User: I want to learn what makes a minibinder suit this target, a DNA-binding transcriptional regulator of the MarR family from Chitinophagaceae. Here are the sequences.
Target: MIKNTTSTMQQNHSHSKATLALELGRAQNELRSRLRQSIQIRISETGHDISFELLEIIGLLWREDGIHQQEIGDHLSKDKSSVTYLINALVKRGLVTRVEHDKDRRHKKIFLTSQGKALRKVIYPLVLDCYAQAAGDIAPALLLQSTTMIRQMAGNL
Starting minibinder: MSISEEISKYRKKAIKLIEELFELKEENKTEKVEESNDDIAELAALVERTLKNFKPTGNPKENKLTLIKLKTLVEILKEIIFDVEWYLDDDDD

Predicted complex (target, then binder):
């Protein structure tokens, strides 16, 4: 075992620690990819034409209706053109509307339609089922610990 | 606001949300609502465990992690309450 000086390891972070963090990132990507596929399949079985990207936006609106389009981009870390494209697709499907206020013509808020609100009862349980399947027998305390560590890593950046 | 003050704030929020959820479930005793009661008790136990080792004079890094856990638990509790309320919508589900 090669002995490293404490000051060098503290300043530069251990390569083994960095490698473990990198592998965690790869595991997160794999989980996201598998969940995306599982959720897409379940949604297609309902007959609804909703992609995972559209679900990310409408899911945000289910939690907080009537938010600004810019806030949607900030919440999802998506650029303006991507958000505009996706919101247009949701509008075309009759799931959301853009609403302008007389005093705030340049800042449109995005609202769920009745159809968009009703969709939650069909789709949200399917999303939860996919996450439950992925979680399997993992103890809730471990899920909380994992969530906390990931949020801590995100906060370090 | 100090981390210790934020922890106290989120502890109060979590306890209030747990009480609200139990009251909501007690008022609406269906098979599906009763099925989720064990999940609520488990979340309440997680809140208690998260607070058990908290000391105001403790390690600042550990207190920051406690705060992250509490904020996460508060978010989960709010989501569950919202989902129960959505399920209990009386538009004839």
């Amino acid at each position: 075992m090669i002995k490293n000086t404490t000051s060098t390891m503290q300043q530069n972070h251990s390569h083994s620690k960095a490698t473990l963090a990198l592998e965690l990132g790869r595991a997160q990507n794999e989980l996201r990819s598998r969940l995306r596929q599982s959720i897409q399949i379940r949604i297609s079985e309902t007959g609804h034409d909703i992609s995972f990207e559209l679900l990310e936006i409408i899911g945000l609106l289910w939690r907080e209706d009537g938010i600004h389009q810019q806030e949607i981009g900030d919440h999802l870390s998506k650029d303006k053109s991507s958000v505009t494209y996706l919101i247009n697709a949701l509008v075309k499907r009759g799931l959301v509307t853009r609403v302008e206020h007389d005093k705030d013509r340049r800042h449109k808020k995005i609202f769920l339609t009745s159809q968009g609100k009703a969709l939650r009862k069909v789709i949200y349980p399917l999303v939860l089922d996919c996450y439950a399947q992925a979680a399997g027998d993992i103890a809730p305390a471990l899920l909380l610990q994992s969530t906390t560590m990931i949020r801590q890593m995100a906060g370090n950046l | 606001m100090s981390i210790s003050e934020e922890i106290s704030k989120y502890r109060k929020k979590a306890i209030k949300l747990i009480e609200e959820l139990f009251e909501l479930k007690e008022e609406n005793k269906t098979e599906k609502v009763e099925e989720s009661n064990d999940d609520i008790a488990e979340l309440a136990a997680l809140v208690e465990r998260t607070l058990k080792n908290f000391k105001p004079t403790g390690n600042p890094k550990e207190n920051k992690l406690t705060l992250i856990k509490l904020k996460t638990l508060v978010e989960i509790l709010k989501e569950i309450i919202f989902d129960v309320e959505w399920y209990l919508d009386d538009d004839d589900d």
How does the starting design sit?

Model: Mostly through its third helix, which lies against helices of the target. On the binder, Leu65, Ile68 and Lys69 pack around the target's Thr148 and Gln152, while Thr72 and Leu73 meet Leu144. Thr72 also hydrogen-bonds to Arg151. Further along, acidic residues face basic ones: Glu75 pairs with Arg151, Glu79 with Arg63 and Asp83 with Arg120. Phe82 packs on Trp62 and Arg120, and Trp86 on Arg120 and Lys121. Helix 2 adds Glu42 and Leu46, near Pro140, Ala141 and Leu144. The structures and the outcomes are all computed, with binding predicted from how a model rates the interface; nothing here is measured.

User: Take L65I + E79P + D83E, all in helix 3. Leu65 packs on Gln152, Glu79 pairs with Arg63, and Asp83 pairs with Arg120 and packs on Tyr124. Tell me if this compromises binding.

Model: Yes, predicted binding is compromised, and the starting design stays the reference. The model settles on no reliable placement, so there are no new contacts to read. Proline fits poorly inside a helix, so E79P is a likely contributor, though the three substitutions aren't separated.

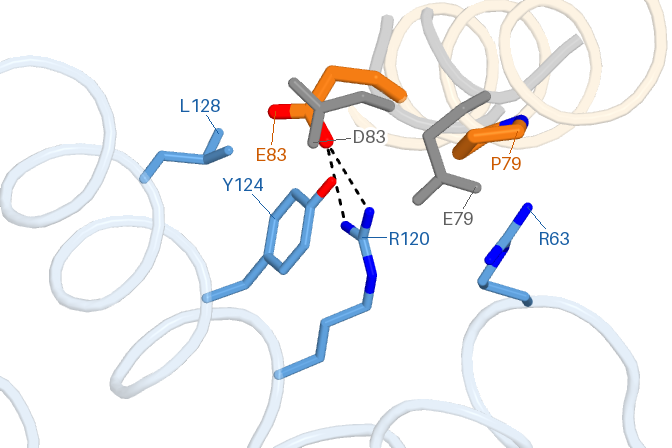
E79P and D83E near the target's Arg63, Arg120, Tyr124 and Leu128, with the old side chain in gray, the new one in orange and target residues in blue. Throughout, dashed lines are the polar contacts of just the one model drawn; a bond that most other predictions lack is treated as absent in the text.

User: Is the W86E + D93Y variant worth pursuing for binding? Trp86 packs on Arg120 and Lys121 near the end of helix 3; Asp93, in the tail, only grazes Lys121.

Model: Not for binding; the prediction is about the same, and the reference stands. Glu86 forms a salt bridge with Arg120 and still packs on Lys121, while Tyr93 finds no lasting contact. The new charge pairing may offset the lost aromatic surface.

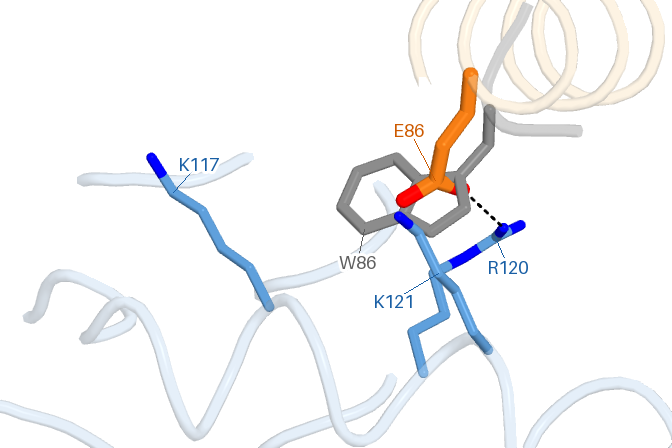
W86E beside the target's Lys117, Arg120 and Lys121.

User: Now E75D + W86F, again on the starting design. Glu75 pairs with Arg151, and Trp86 covers Arg120 and Lys121. Is the interaction with the target likely to be reinforced?

Model: Yes, likely reinforced, and by a large margin. This candidate becomes the reference. Asp75 keeps the salt bridge with Arg151. Phe86 keeps both of tryptophan's contacts and adds Tyr124 and Pro125, and Asp83 now hydrogen-bonds to Tyr124. A smaller aromatic ring probably fits this patch better, but the pair was changed together, so the credit is shared.

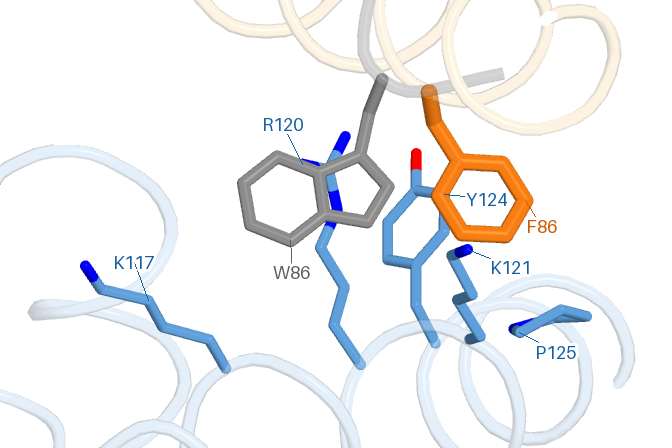
W86F beside the target's Lys117, Arg120, Lys121, Tyr124 and Pro125.

User: From that reference, consider K71R + L73K + F86L. Lys71 sits at the edge of Arg151, Leu73 packs on Leu144, and Phe86 packs on Arg120, Lys121, Tyr124 and Pro125. Tell me if this compromises binding.

Model: Yes, predicted binding is badly compromised; the reference is unchanged. Arg71 is as peripheral as the lysine was. Lys73 has only slight contact with Leu144, and Leu86 keeps just Lys121 and Pro125. New hydrogen bonds from Lys64 to the backbone of Gly155 and from Glu79 to Tyr124 don't make up for it. A charged residue facing a leucine and the loss of an aromatic ring are both plausible causes.

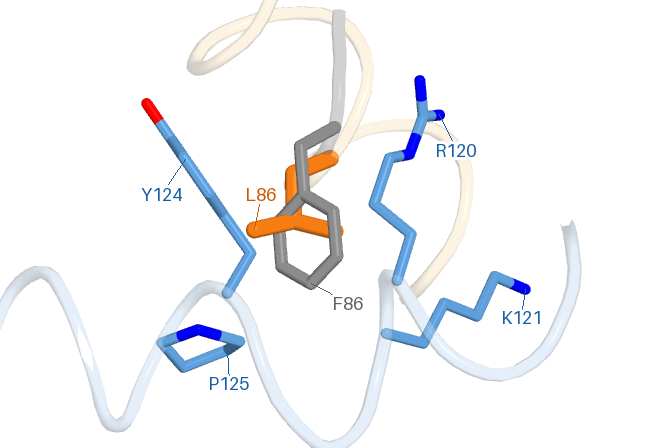
F86L beside the target's Arg120, Lys121, Tyr124 and Pro125.

User: Is the S2T + A44L variant worth pursuing for binding? Ser2 is in the N-terminal loop and Ala44 in helix 2, and neither has a steady contact with the target.

Model: Not for binding; it's predicted to be about the same, so the reference stays. Thr2 and Leu44 don't reach the target either, which probably explains the flat result.

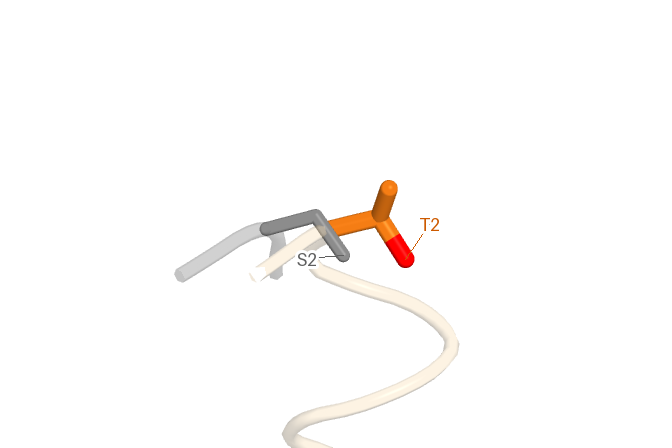
S2T in the binder's N-terminal loop, with no target residue close enough to be drawn.

User: What about L24A + E42A + L65D? Leu24, in helix 1, has no steady target contact, Glu42 in helix 2 just reaches Pro140, and Leu65 packs on Gln152. Is the interaction likely to be reinforced?

Model: No, likely undermined, so the reference holds. Ala24 and Ala42 have no steady target contact, while Asp65 exchanges packing on Gln152 for a hydrogen bond to it. These small changes don't clearly explain the drop, and nothing isolates one substitution as its cause.

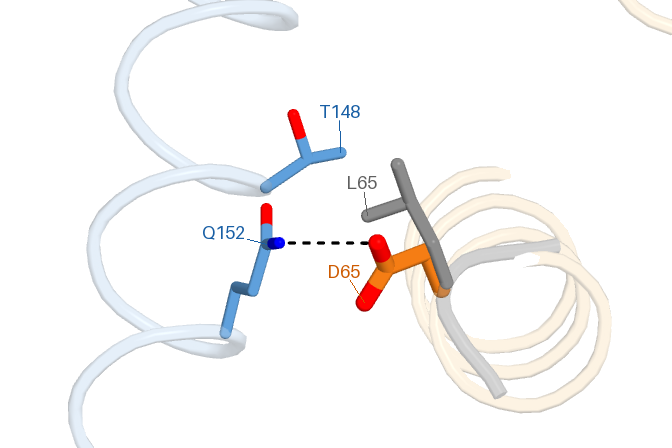
L65D beside the target's Thr148 and Gln152.

User: Tell me if L65Y + F86L compromises binding. Leu65 packs on Gln152, and Phe86 on Arg120, Lys121, Tyr124 and Pro125.

Model: Yes, predicted binding is compromised, and the reference remains. Tyr65 does well locally, packing on Gln152 and hydrogen-bonding to Asn156. Leu86, however, keeps only Lys121, and neighbouring Phe82 loses Trp62 and Tyr124. Losing the aromatic ring at 86 is the likelier weakness, though the two substitutions came together.

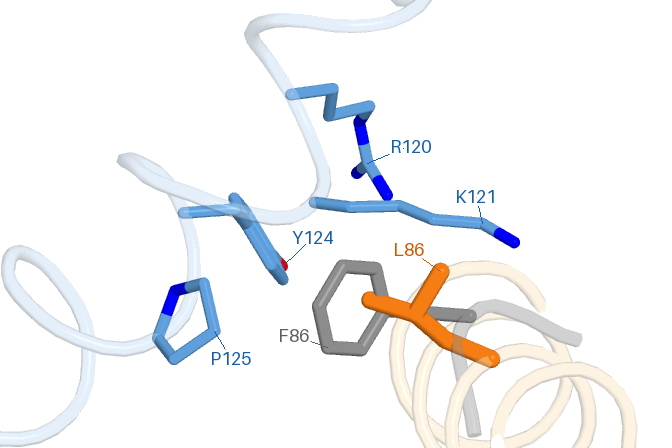
F86L beside the target's Arg120, Lys121, Tyr124 and Pro125.

User: Is the L65D + K69A variant worth pursuing for binding? Leu65 packs on Gln152 and Lys69 on Thr148.

Model: No, it's predicted to bind worse, and the reference stays. Asp65 and Ala69 make only marginal contact with those same residues, and Asp83 loses its hydrogen bond to Tyr124. Two shorter side chains may leave this stretch thinly packed, but their effects can't be told apart.

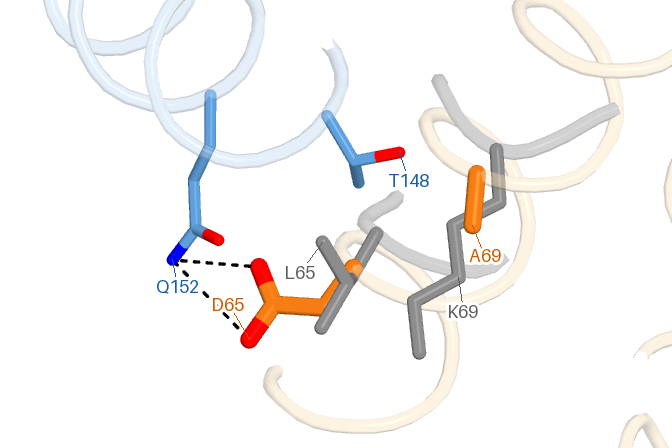
L65D and K69A beside the target's Thr148 and Gln152.

User: Next, T72Q + F86M. In the reference, Thr72 packs on Thr147 and hydrogen-bonds to Arg151; Phe86 covers Arg120, Lys121, Tyr124 and Pro125. Is the interaction likely to be reinforced?

Model: No, likely undermined, and severely. The reference is kept. The predicted placement is too uncertain to give contacts for either new residue. Glutamine is bulkier than threonine and methionine lacks a ring, so either could be at fault.

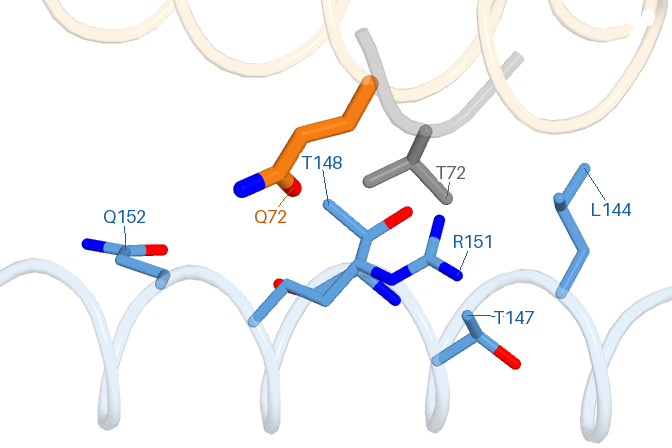
T72Q beside the target's Leu144, Thr147, Thr148, Arg151 and Gln152.

User: Tell me if T72Q + D83P compromises binding. Thr72 has the contacts just described, and Asp83 hydrogen-bonds to Tyr124.

Model: Yes, predicted binding is again badly compromised, and the reference doesn't move. No dependable pose emerges here either. Proline within helix 3 is a likely problem. T72Q is common to both of these failures, which makes it suspect without proving it harmful.

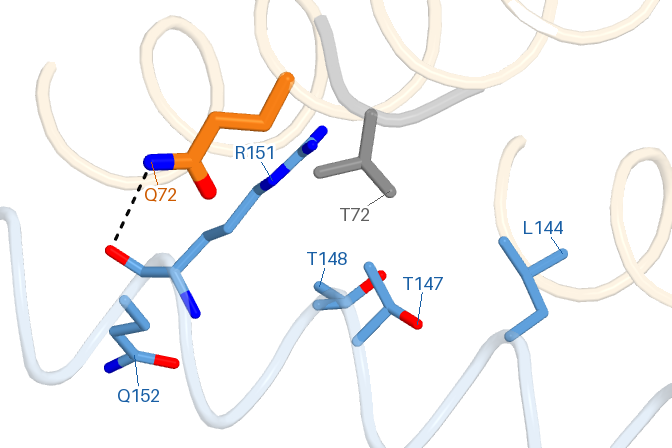
T72Q, in the candidate that also carries D83P, beside the target's Leu144, Thr147, Thr148, Arg151 and Gln152.

User: Is the L46M + E79R + F86Y variant worth pursuing for binding? Leu46 packs on Ala141 and Leu144, Glu79 pairs with Arg63, and Phe86 covers its usual four residues.

Model: No, it's predicted to bind far worse, so the reference stands. Met46 keeps its contacts and adds Pro140, but Arg79 puts a positive charge close to Arg63, and Tyr86 has only slight contact with Arg120. Like charges repel, so E79R probably contributes, alongside the lost packing at 86.

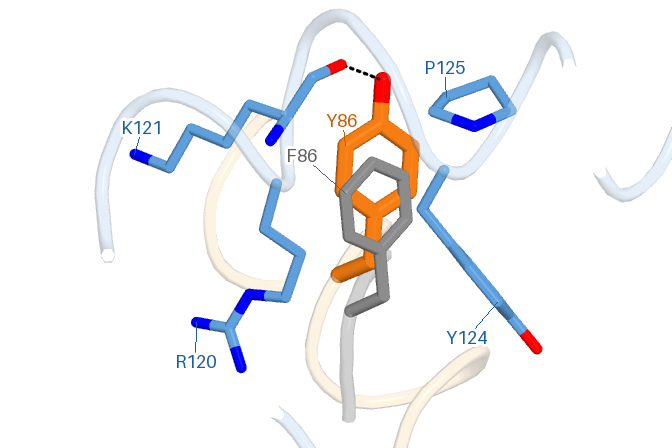
F86Y beside the target's Arg120, Lys121, Tyr124 and Pro125.

User: Consider S2T + R11Q + L65D. Ser2 and Arg11, the latter in helix 1, have no steady target contact; Leu65 packs on Gln152. Is the interaction likely to be reinforced?

Model: Yes, likely reinforced, and this candidate becomes the reference. Gln11 packs on Leu144, and nearby Ile15 packs on Ala141. Ile76 reaches Leu144, and Lys64 hydrogen-bonds to the backbone of Gly155. In exchange, Leu46 and Lys69 lose their packing, and Asp65 hardly meets Gln152. Replacing a charged residue with a neutral one near Leu144 may help helix 1 engage, but no substitution here is isolated.

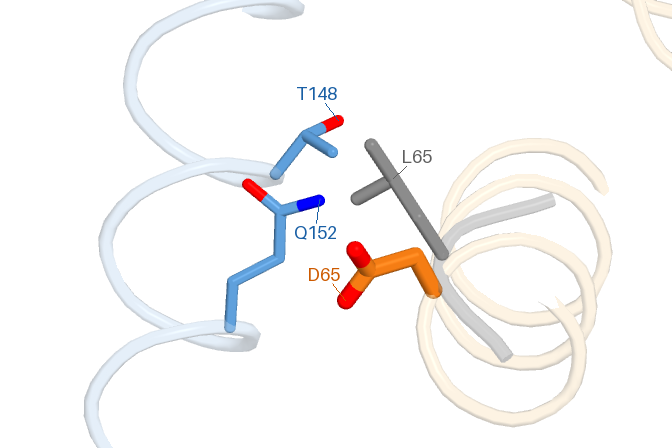
L65D beside the target's Thr148 and Gln152.

User: From the new reference, tell me if Q11F + D75Y compromises binding. Gln11 packs on Leu144, and Asp75 pairs with Arg151.

Model: Yes, predicted binding is compromised, and the reference stays. Phe11 only brushes Thr148, and Tyr75 has slight contact with Arg151. Thr72 also loses its hydrogen bond to Arg151, although Ile18 gains Leu144. Removing the negative charge opposite Arg151 is a likely cost, with Q11F a possible second one.

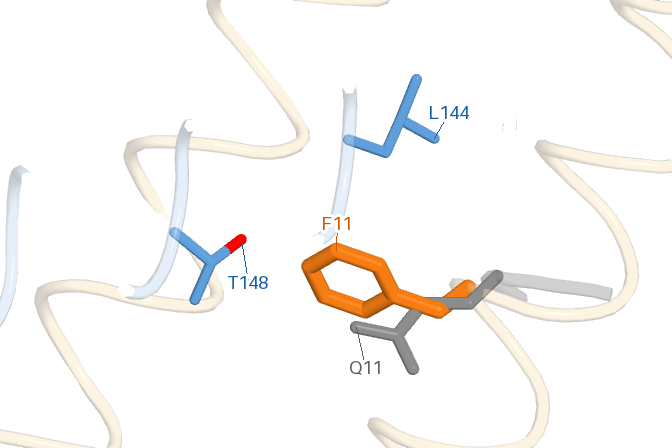
Q11F beside the target's Leu144 and Thr148.

User: Is the E48Q + K71E variant worth pursuing for binding? Glu48, in helix 2, has no steady target contact, and Lys71 lies at the margin of Arg151.

Model: No, it's predicted to bind worse, and the reference is retained. Gln48 and Glu71 have no more contact than their predecessors. Elsewhere, Gln11, Ile15 and Ile76 lose packing while Leu46 regains Leu144. The contacts don't show why these substitutions would cause that shift.

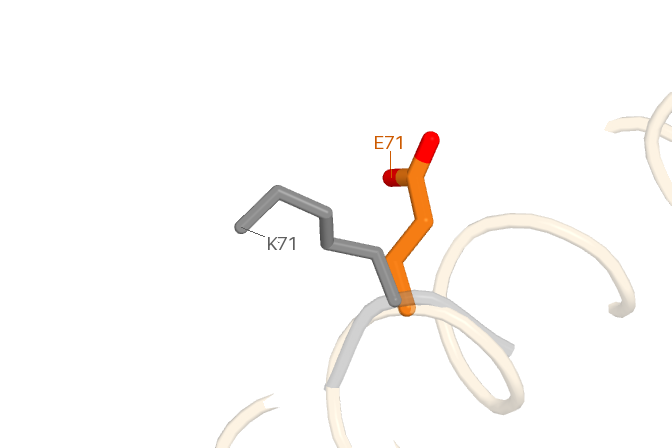
K71E on helix 3, with no target residue close enough to be drawn.

User: Now S8A + I15T + E26A, all in helix 1. Ile15 packs on Ala141 and Leu144; Ser8 and Glu26 have no steady target contact. Is the interaction likely to be reinforced?

Model: No, likely undermined, so the reference holds. Thr15 loses contact with the target, as do Ala8 and Ala26, and Gln11 and Ile76 no longer pack on Leu144. Threonine is smaller and more polar than isoleucine, which may loosen helix 1, though the set isn't separated.

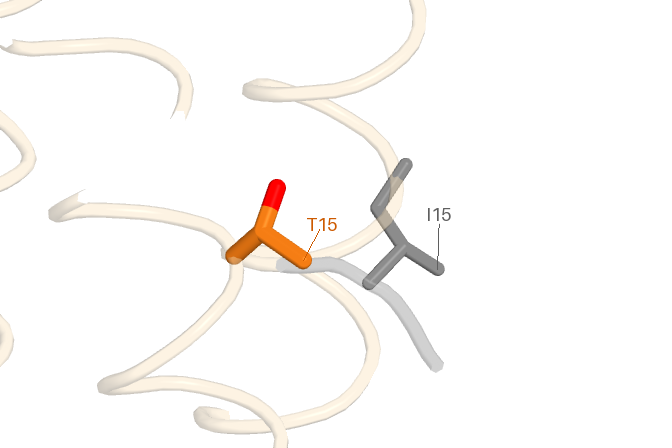
I15T, with the old binder laid onto the new pose and no target residue close enough to be drawn.

User: Tell me if N28G + D83A + D89E compromises binding. Asn28 is in a loop away from the target, Asp83 packs on and hydrogen-bonds to Tyr124, and Asp89, in the loop after helix 3, pairs with Arg120.

Model: No, predicted binding is about the same, and the reference stays. Gly28 touches nothing steadily, while Ala83 and Glu89 make only marginal contact with Tyr124 and Arg120. Those two polar contacts therefore seem dispensable in this combination.

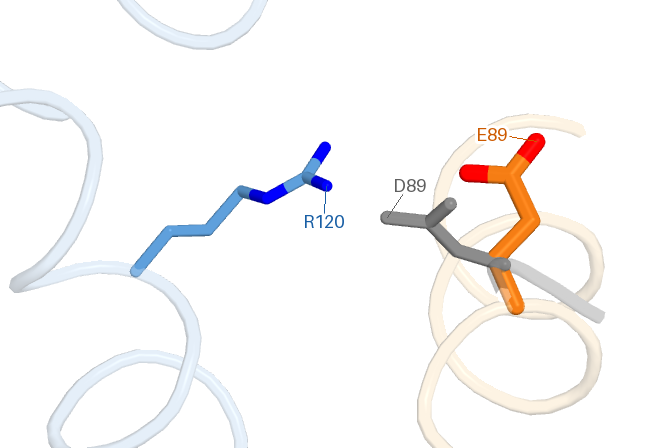
D89E beside the target's Arg120.

User: Is the K12A + I15T + D93Q variant worth pursuing for binding? Ile15 packs on Ala141 and Leu144, while Lys12 and Asp93 have no steady target contact.

Model: Not for binding; it's predicted to be about the same, and the reference is unchanged. Thr15 still packs on Ala141. Gln11 loses Leu144 and Thr72 loses its hydrogen bond to Arg151, but Thr72 gains Thr148 and Ile76 gains Thr147. Those gains may balance the losses, so I15T can be tolerated in some company.

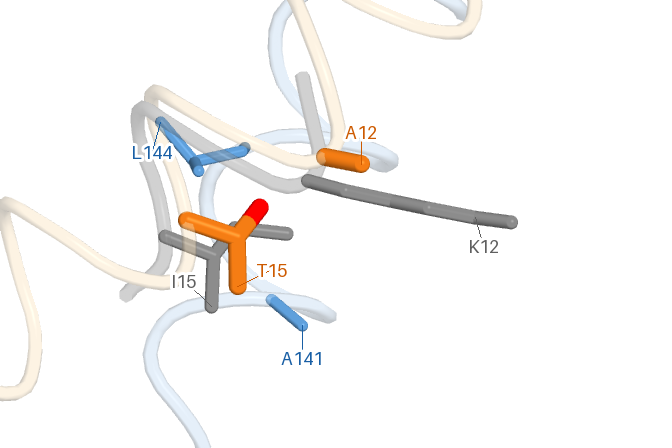
I15T and K12A beside the target's Ala141 and Leu144.

User: Which design is best overall, and what does this target want from a binder?

Model: The best is the S2T + R11Q + L65D candidate, which also carries E75D + W86F. It's predicted to bind far better than the starting design.
Final design: MTISEEISKYQKKAIKLIEELFELKEENKTEKVEESNDDIAELAALVERTLKNFKPTGNPKENKDTLIKLKTLVDILKEIIFDVEFYLDDDDD

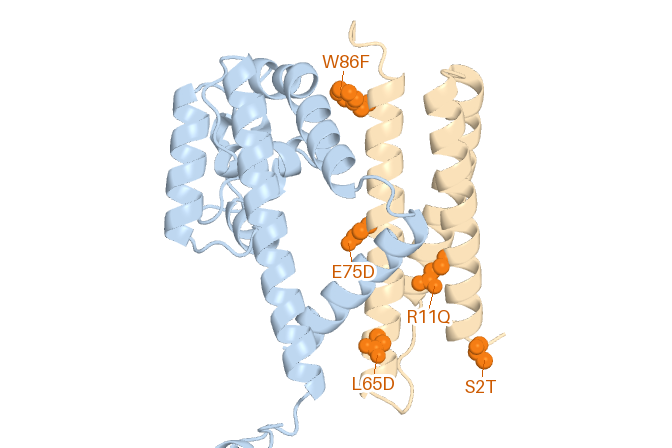
The whole final complex, target pale blue and binder pale orange, with the side chains that differ from the start as orange spheres.

The predictions favor a third helix that combines aromatic packing with negative charge. At 86, phenylalanine suits the patch formed by Arg120, Lys121, Tyr124 and Pro125; leucine, methionine and tyrosine all appear in weaker candidates, though never alone. Acidic residues suit 75, facing Arg151, and 79, facing Arg63. Avoid arginine at 79, and proline within this helix.

Keep threonine at 72, since both candidates with glutamine there fare far worse, and a hydrophobic residue at 73, against Leu144. Helix 1 can add packing around Ala141 and Leu144 through Gln11 and Ile15, although threonine at 15 gives mixed results. Position 65 is ambiguous: aspartate appears in weaker candidates and in the best one. The polar contacts of Asp83 and Asp89 look helpful but not essential. Because substitutions were always combined, treat each of these as a lead rather than a proven rule.